An arginine, long enough to offer both a positive charge and a stretch of hydrocarbon, stands out from the helical site addressed here. The target is a CARD domain-containing protein from Astyanax mexicanus, possibly represented by just one domain, and the design is a 65-residue, three-helix minibinder. Every structure and binding outcome below is computed, and none has been measured.

Target sequence: MCEPCLRSLRQRRVSLVDKLERHIDSLVDLLVAKNVFTRDDREEILYEKGPRGKVRKVLDILECKGEEAARIFISASSQLKESDSKTIDQAPKQTTGGLTK

Starting binder: SEEEEMIREGRRLLRKIRKIIKNEGASPEELEKAIEEFAVSAQLLYLLFDDAYKELAAIMAEAEQ

Backbone model:
């Protein structure tokens, strides 16, 4: 399958906006720290009114960044949700790292 | 629902991985891509739905049989 991460982001856009709006500031900071977003990208996102608009802008920018950026975004978003949870033991991404069969 | 749809997709992808492993003619690249596709699906399911962690655990346990 070509570009499964970007395809999934398109398919789940509405759910992603709903789930990520409360985490958007932290997520943008994390993606800048991971060198997925530039300072210019961050300024463009911050120009948006309100957290839902910021999430939509993030998703639009990821379309231009490519598949690897989308993969890092998904992983970073999952990590932020995990840190917000009472049960923090295992994230699904760990199974990928442990399953090479 | 969207959650049920994503769970079904996760199970389909995991079955795809199992078929690749059992098919000794499959390339390492084919397996790596299938594993990555499943990993993305699982991360999204975990991200989007609060109760999905238990479903992912069940899917993983099924795969080890």
């Amino acid at each position: 399958m070509c570009e499964p991460c970007l395809r999934s982001l398109r398919q789940r856009r509405v759910s992603l906006v709903d789930k990520l709006e409360r985490h958007i500031d932290s997520l943008v900071d994390l993606l800048v720290a991971k060198n997925v977003f530039t300072r210019d990208d961050r300024e463009e996102i911050l120009y948006e009114k309100g957290p839902r608009g910021k999430v939509r802008k993030v998703l639009d920018i990821l379309e231009c960044k490519g598949e690897e950026a989308a993969r890092i975004f998904i992983s970073a978003s999952s990590q932020l949700k995990e840190s917000d949870s009472k049960t923090i033991d295992q994230a699904p991404k760990q199974t990928t790292g442990g399953l090479t069969k | 629902s969207e959650e049920e749809e994503m769970i079904r997709e996760g199970r389909r992808l995991l079955r795809k991985i199992r078929k690749i492993i059992k098919n000794e003619g499959a390339s390492p690249e084919e397996l790596e891509k299938a594993i990555e596709e499943f990993a993305v699906s699982a991360q999204l399911l975990y991200l989007l739905f609060d109760d999905a962690y238990k479903e992912l655990a069940a899917i993983m346990a099924e795969a080890e049989q």

In the starting model, that arginine, Arg12, meets Glu2, Glu5 and Met6 from the binder's first helix. The binder's second helix lies along the target, with Leu44 against target Ile74 and Leu48 against target Arg12, Ser15 and Leu16. From the third helix, binder Asp50 pairs with target Lys19 and Lys81. Each mutant is built on and compared with the baseline, meaning the best design up to that point.

The affinity prediction for Y53S is no departure from the baseline. Position 53, in the binder's third helix, makes no lasting contact with the target as either tyrosine or serine. In this pose the aromatic ring appears dispensable, but removing it brings no benefit, and the tyrosine stays.

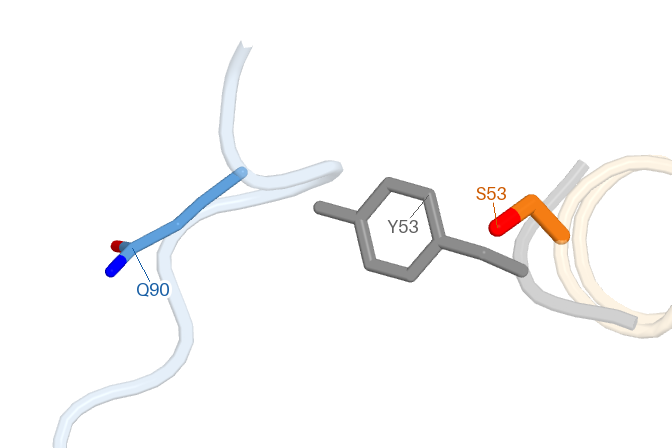
The Y53S swap near target Gln90, with the old side chain in gray, the new one in orange and target residues in blue. Each close-up shows one of several predicted models, with close polar atoms joined by dashes; the text follows the consensus of the predictions, so the two can differ.

For A57M, the modelled consequence for complex formation is a large gain. Neither alanine nor methionine at this third-helix position touches the target consistently, yet the pose shifts: binder Leu48 now also reaches target Lys19, while binder Asp50 loses its salt bridge to that lysine. The larger side chain may act indirectly, by altering how the binder's helices sit together. This mutant becomes the baseline.

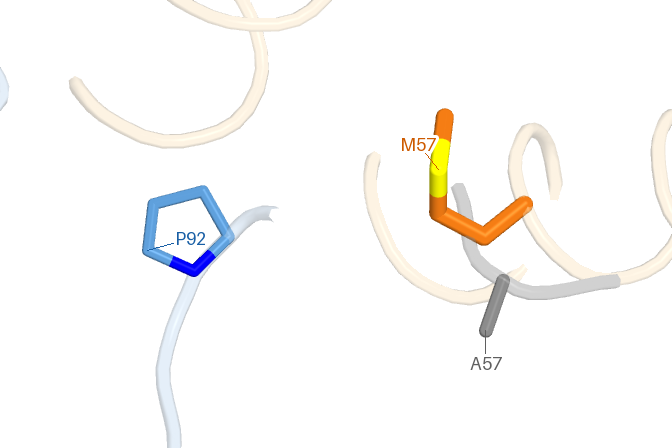
The A57M swap, shown with target Pro92.

With M60A+E64L included, the binder is predicted to outbind the baseline. Both positions lie late in the third helix and have no persistent target contact before or after the swaps. Elsewhere, binder Glu36 stops resting against target Arg71. These contacts do not explain the gain, and neither swap can be credited alone. Both are carried forward.

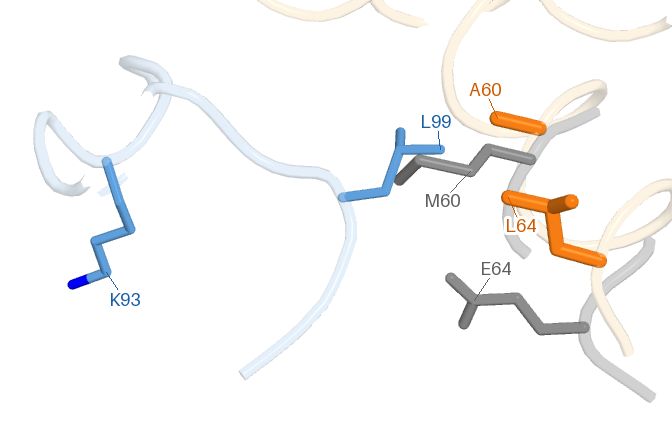
The M60A+E64L swaps, shown with target Lys93 and Leu99.

The affinity prediction for Y46T+Y53H is a steep decline from the baseline. Binder Tyr46, in the second helix, spreads its ring against target Ser78, Lys81, Ala91 and Pro92, whereas threonine retains only the backbone hydrogen bond to Lys81. Binder Tyr53 touches target Pro92 in this baseline, and histidine does not. The pose shifts, drawing the second helix toward target Pro4, Cys5 and Ser8. Lost aromatic packing is a plausible cause, though its division between the swaps is unknown. Both tyrosines stay.

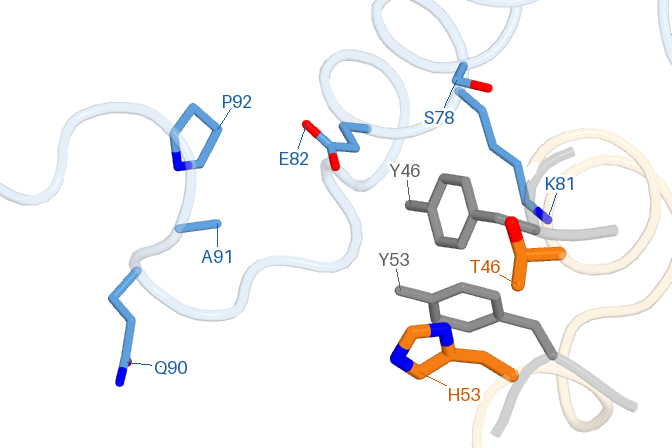
The Y46T+Y53H swaps among target Ser78, Lys81, Glu82, Gln90, Ala91 and Pro92.

For F38Y, the computed effect on complex formation is negligible. Position 38 belongs to the binder's second helix but does not engage the target steadily with either side chain. Tyrosine preserves the ring and adds only a hydroxyl, which the design seems to accommodate without profit. The baseline is unchanged.

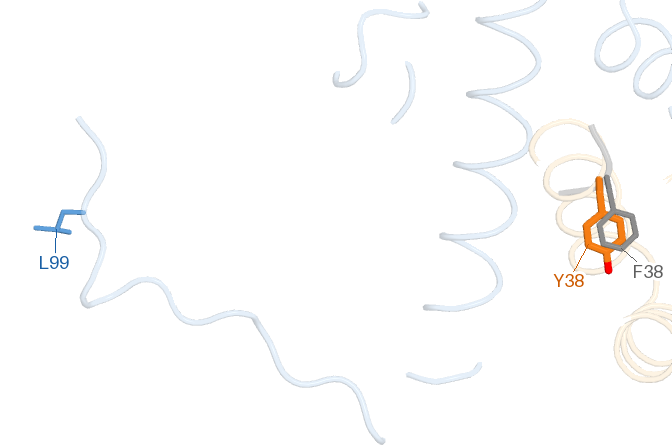
The F38Y swap, shown with target Leu99.

With L48D included, the binder is expected to fall far short of the baseline. Binder Leu48, at the end of the second helix, nestles among target Arg12, Ser15, Leu16 and Lys19. With aspartate, the model cannot place the binder reliably. Although arginine and lysine carry positive tips, their stems and the neighboring leucine form a nonpolar surface, which probably suits a short, charged side chain poorly. The swap is dropped.

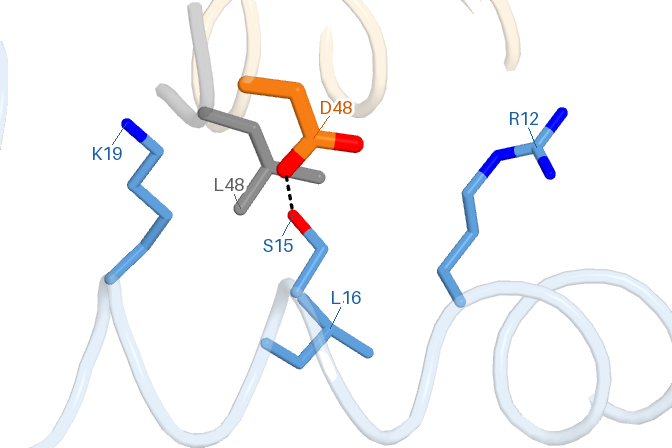
The L48D swap among target Arg12, Ser15, Leu16 and Lys19.

The affinity prediction for L48E is a sharp drop from the baseline. The glutamate forms a salt bridge with target Arg12 and a hydrogen bond with Ser15, but gives up the leucine's contacts with Leu16 and Lys19. Meanwhile, binder Glu2 loses its hydrogen bond to target Ser15, and binder Glu5 its bridge to target Arg12. The new acid thus seems to compete for partners already served while sacrificing nonpolar packing. Leucine is retained.

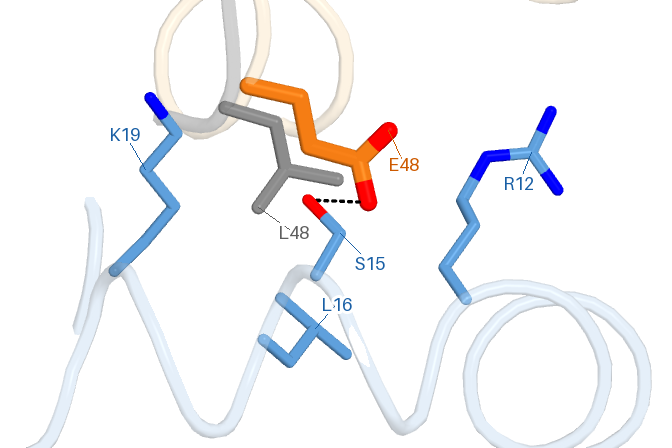
The L48E swap beside target Arg12, Ser15, Leu16 and Lys19.

For F38I, the modelled consequence for complex formation is a large loss. Isoleucine, like phenylalanine, has no regular target contact here, although nearby binder Val40 trades target Arg71 for Cys5. Because tyrosine is tolerated and isoleucine is not, an aromatic ring may be needed to support the binder's own fold. The interface contacts alone do not establish this. Phenylalanine stays.

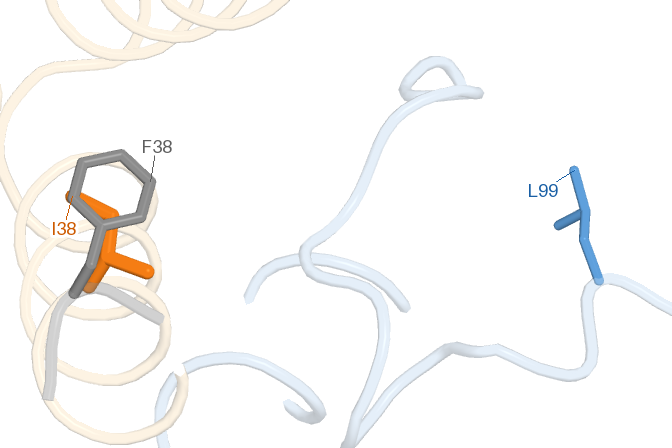
The F38I swap, shown with target Leu99.

With M6D+Y46V included, the binder is predicted to underperform the baseline by a wide margin. Binder Asp6 replaces methionine's packing against target Arg12 with a salt bridge, while binder Val46, like threonine earlier, keeps only the backbone hydrogen bond to target Lys81. In the shifted pose, binder Glu2 lets go of target Arg12 and Ser15, and binder Glu36 comes near the like-charged target Glu68. The new bridge apparently cannot offset these changes. Neither swap is isolated, and neither is kept.

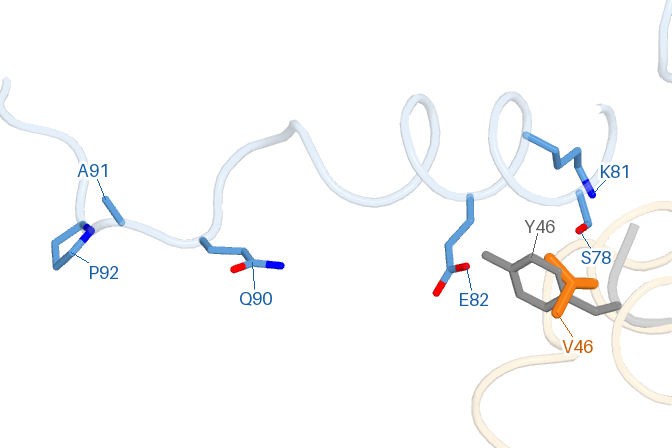
The Y46V swap of this mutant among target Ser78, Lys81, Glu82, Gln90, Ala91 and Pro92.

The affinity prediction for Q43K is an improvement over the baseline. Binder Gln43, midway along the second helix, lies against target Ser75 and makes a backbone hydrogen bond with Ser78. Lysine gives up the Ser78 bond but both touches and hydrogen-bonds to Ser75, and the pose adjusts. A long, flexible stem ending in a hydrogen-bond donor may fit this serine-lined stretch better. This mutant becomes the baseline.

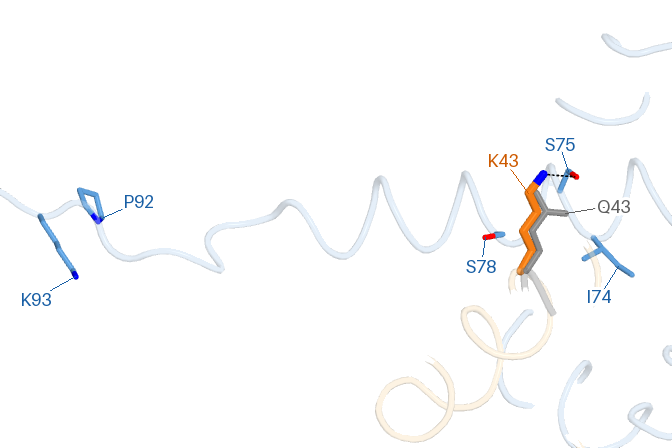
The Q43K swap near target Ile74, Ser75, Ser78, Pro92 and Lys93.

For M6R+E36L, the computed effect on complex formation is a heavy loss. In the baseline, binder Met6 leans on target Arg12, and binder Glu36 forms a salt bridge with target Arg71. The mutant has no dependable docked arrangement. Arginine at position 6 would bring like charges together, and leucine at position 36 cannot form an ion pair, so either could contribute. Both swaps are discarded.

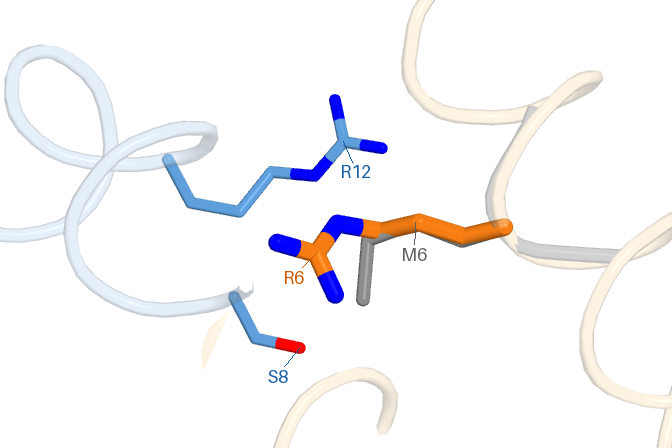
The M6R swap near target Ser8 and Arg12, with the mutant laid onto the baseline's pose.

With M6D+L47F included, the binder is expected to bind far less well than the baseline. Binder Leu47, in the second helix, fits against target Leu20, Ser77 and Lys81 and makes a backbone hydrogen bond with Lys81. The mutant's placement is too uncertain to assign new contacts. A rigid ring may crowd the leucine's space, but methionine's contact with target Arg12 is also removed, so the cause is unresolved. The baseline stands.

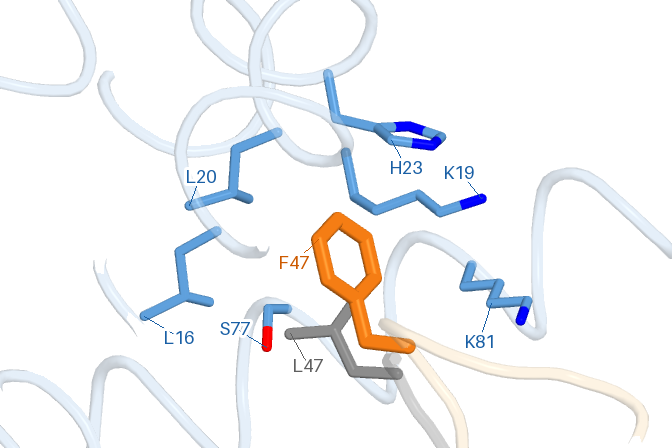
The L47F swap of this mutant among target Leu16, Lys19, Leu20, His23, Ser77 and Lys81.

The affinity prediction for V40I is essentially level with the baseline. At this second-helix position, valine and isoleucine both rest against target Arg71 and Ile74. The patch appears to accept either branched, nonpolar side chain, with the extra carbon finding no new partner. Valine is retained.

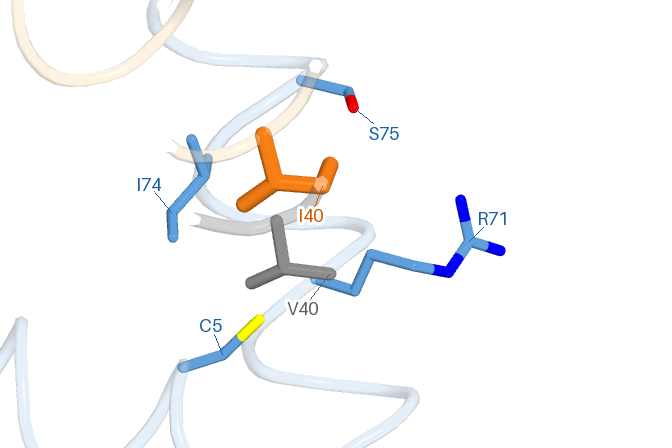
The V40I swap near target Cys5, Arg71, Ile74 and Ser75.

For L44A+L48M, the modelled consequence for complex formation is a large loss. Binder Leu44 normally covers target Ile74, one helical turn from where binder Leu48 meets target Arg12, Ser15, Leu16 and Lys19. With both replaced, no trustworthy binding mode emerges. Alanine probably leaves a gap, and methionine, although nonpolar, lacks leucine's branched shape. The pair does not show whether methionine alone would be tolerated, and both leucines stay.

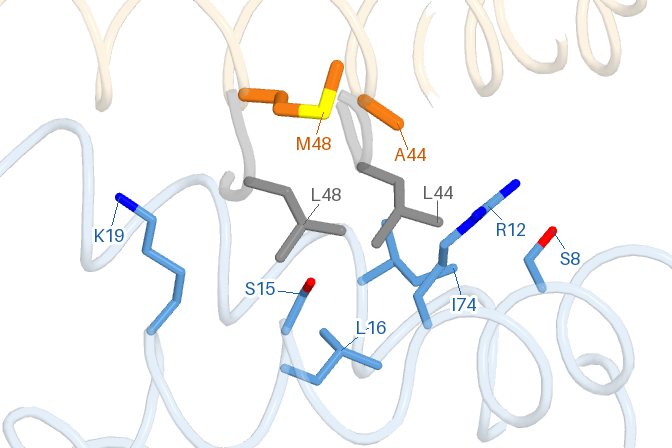
The L44A+L48M swaps near target Ser8, Arg12, Ser15, Leu16, Lys19 and Ile74, with the mutant laid onto the baseline's pose.

With D50E included, the binder is predicted to track the baseline closely. At the start of the binder's third helix, either acid forms a salt bridge with target Lys81. The flexible lysine can presumably absorb the difference in length. Aspartate is kept.

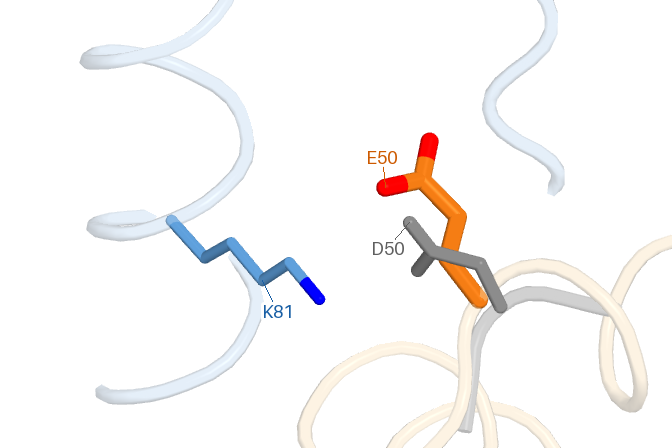
The D50E swap beside target Lys81.

The affinity prediction for E2L+E5Y is a steep decline from the baseline. Both binder glutamates form salt bridges with target Arg12, and Glu2 also lies along that arginine and hydrogen-bonds to target Ser15. Without them, the model settles on no convincing complex. Leucine and tyrosine offer bulk but no negative charge, which suggests that the first helix relies on charge pairing, although the individual contributions are not separated. Neither swap is adopted.

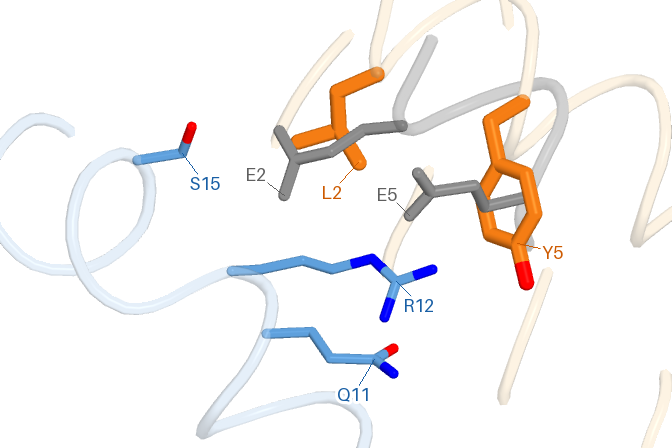
The E2L+E5Y swaps near target Gln11, Arg12 and Ser15.

For L48E, now made on the baseline carrying Lys43, the computed effect on complex formation is again a large loss. The glutamate bonds to target Arg12 and Ser15 but leaves Leu16 and Lys19, while binder Glu2 and Glu5 forfeit the same bonds as before. The pose also shifts, with binder Val40 moving from target Arg71 to Cys5. The repetition supports the inference that polar bonds cannot replace leucine's fit here, and the swap is dropped.

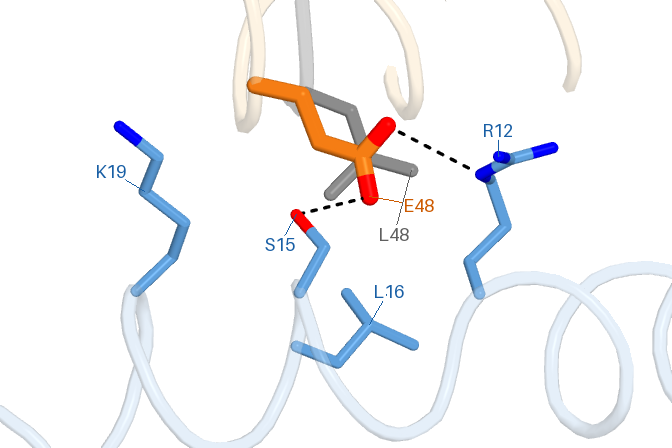
The L48E swap in the Lys43 background, among target Arg12, Ser15, Leu16 and Lys19.

With A39T included, the binder is expected to perform much like the baseline. Neither side chain at this second-helix position makes sustained contact with the target. Binder Glu36 gains some packing against target Arg71, with no evident benefit, and alanine stays.

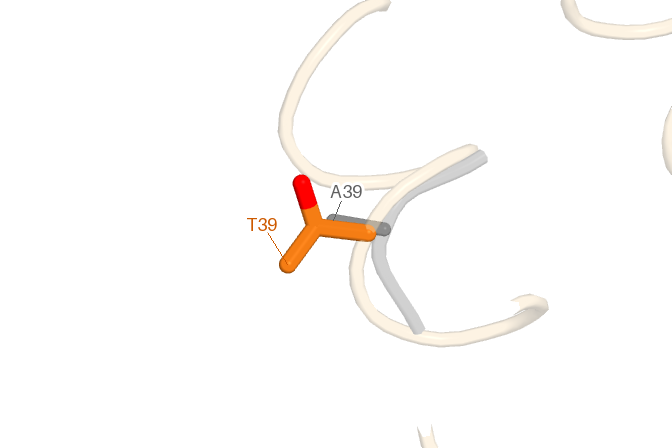
The A39T swap, with no target residue close enough to be drawn.

The affinity prediction for K33A is no real departure from the baseline. This position, early in the binder's second helix, has no lasting target contact as lysine or alanine. The pose shifts, but the positive charge appears to matter little for predicted binding. The swap is not carried forward.

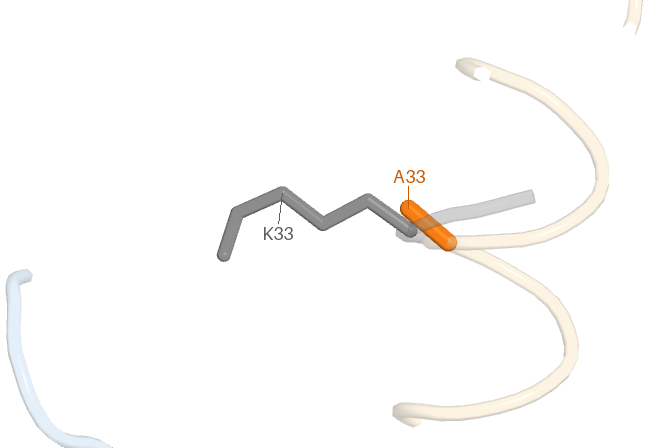
The K33A swap, with no target residue near enough to be shown.

The best design overall carries Q43K+A57M+M60A+E64L. It has a confidently modelled interface and is predicted to bind far better than the starting binder.

Final binder: SEEEEMIREGRRLLRKIRKIIKNEGASPEELEKAIEEFAVSAKLLYLLFDDAYKELMAIAAEALQ

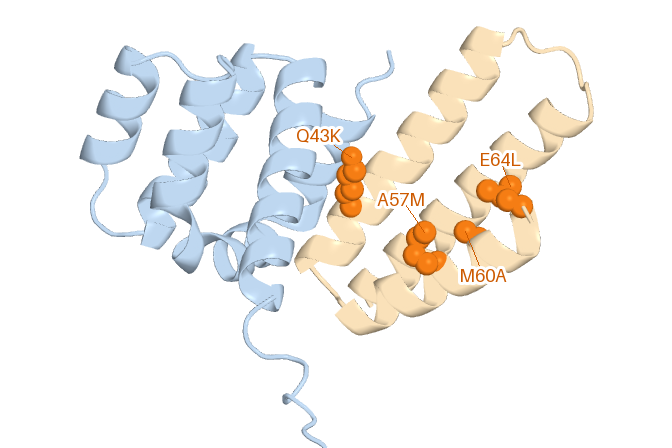
The whole final complex, with the target in pale blue, the binder in pale orange and the side chains that differ from the start as orange spheres.

For this target, the predictions favor a nonpolar face on the binder's second helix, bordered by complementary charges. The clearest preference is for leucine at position 48, against target Arg12, Ser15, Leu16 and Lys19. Binder Leu44 on target Ile74, Leu47 on target Leu20, Ser77 and Lys81, and the Tyr46 ring on target Ser78, Lys81 and Glu82 also appear worth preserving, although each is changed only alongside another swap. Position 40 accepts valine or isoleucine, and position 43 favors lysine over glutamine beside target Ser75.

Around that face, the favored design keeps Glu2, Glu5 and Met6 at target Arg12, Glu36 opposite target Arg71, and an acid of either length at position 50 opposite target Lys81. Away from direct contact, the predictions favor an aromatic ring at position 38, methionine at 57, and Ala60 together with Leu64. They argue against acids at position 48, isoleucine at 38, and combinations that shrink Tyr46 or Leu44 or strip the first helix of its Arg12 partners. A new salt bridge to Arg12 does not raise predicted affinity in any mutant where it comes at the cost of nonpolar packing.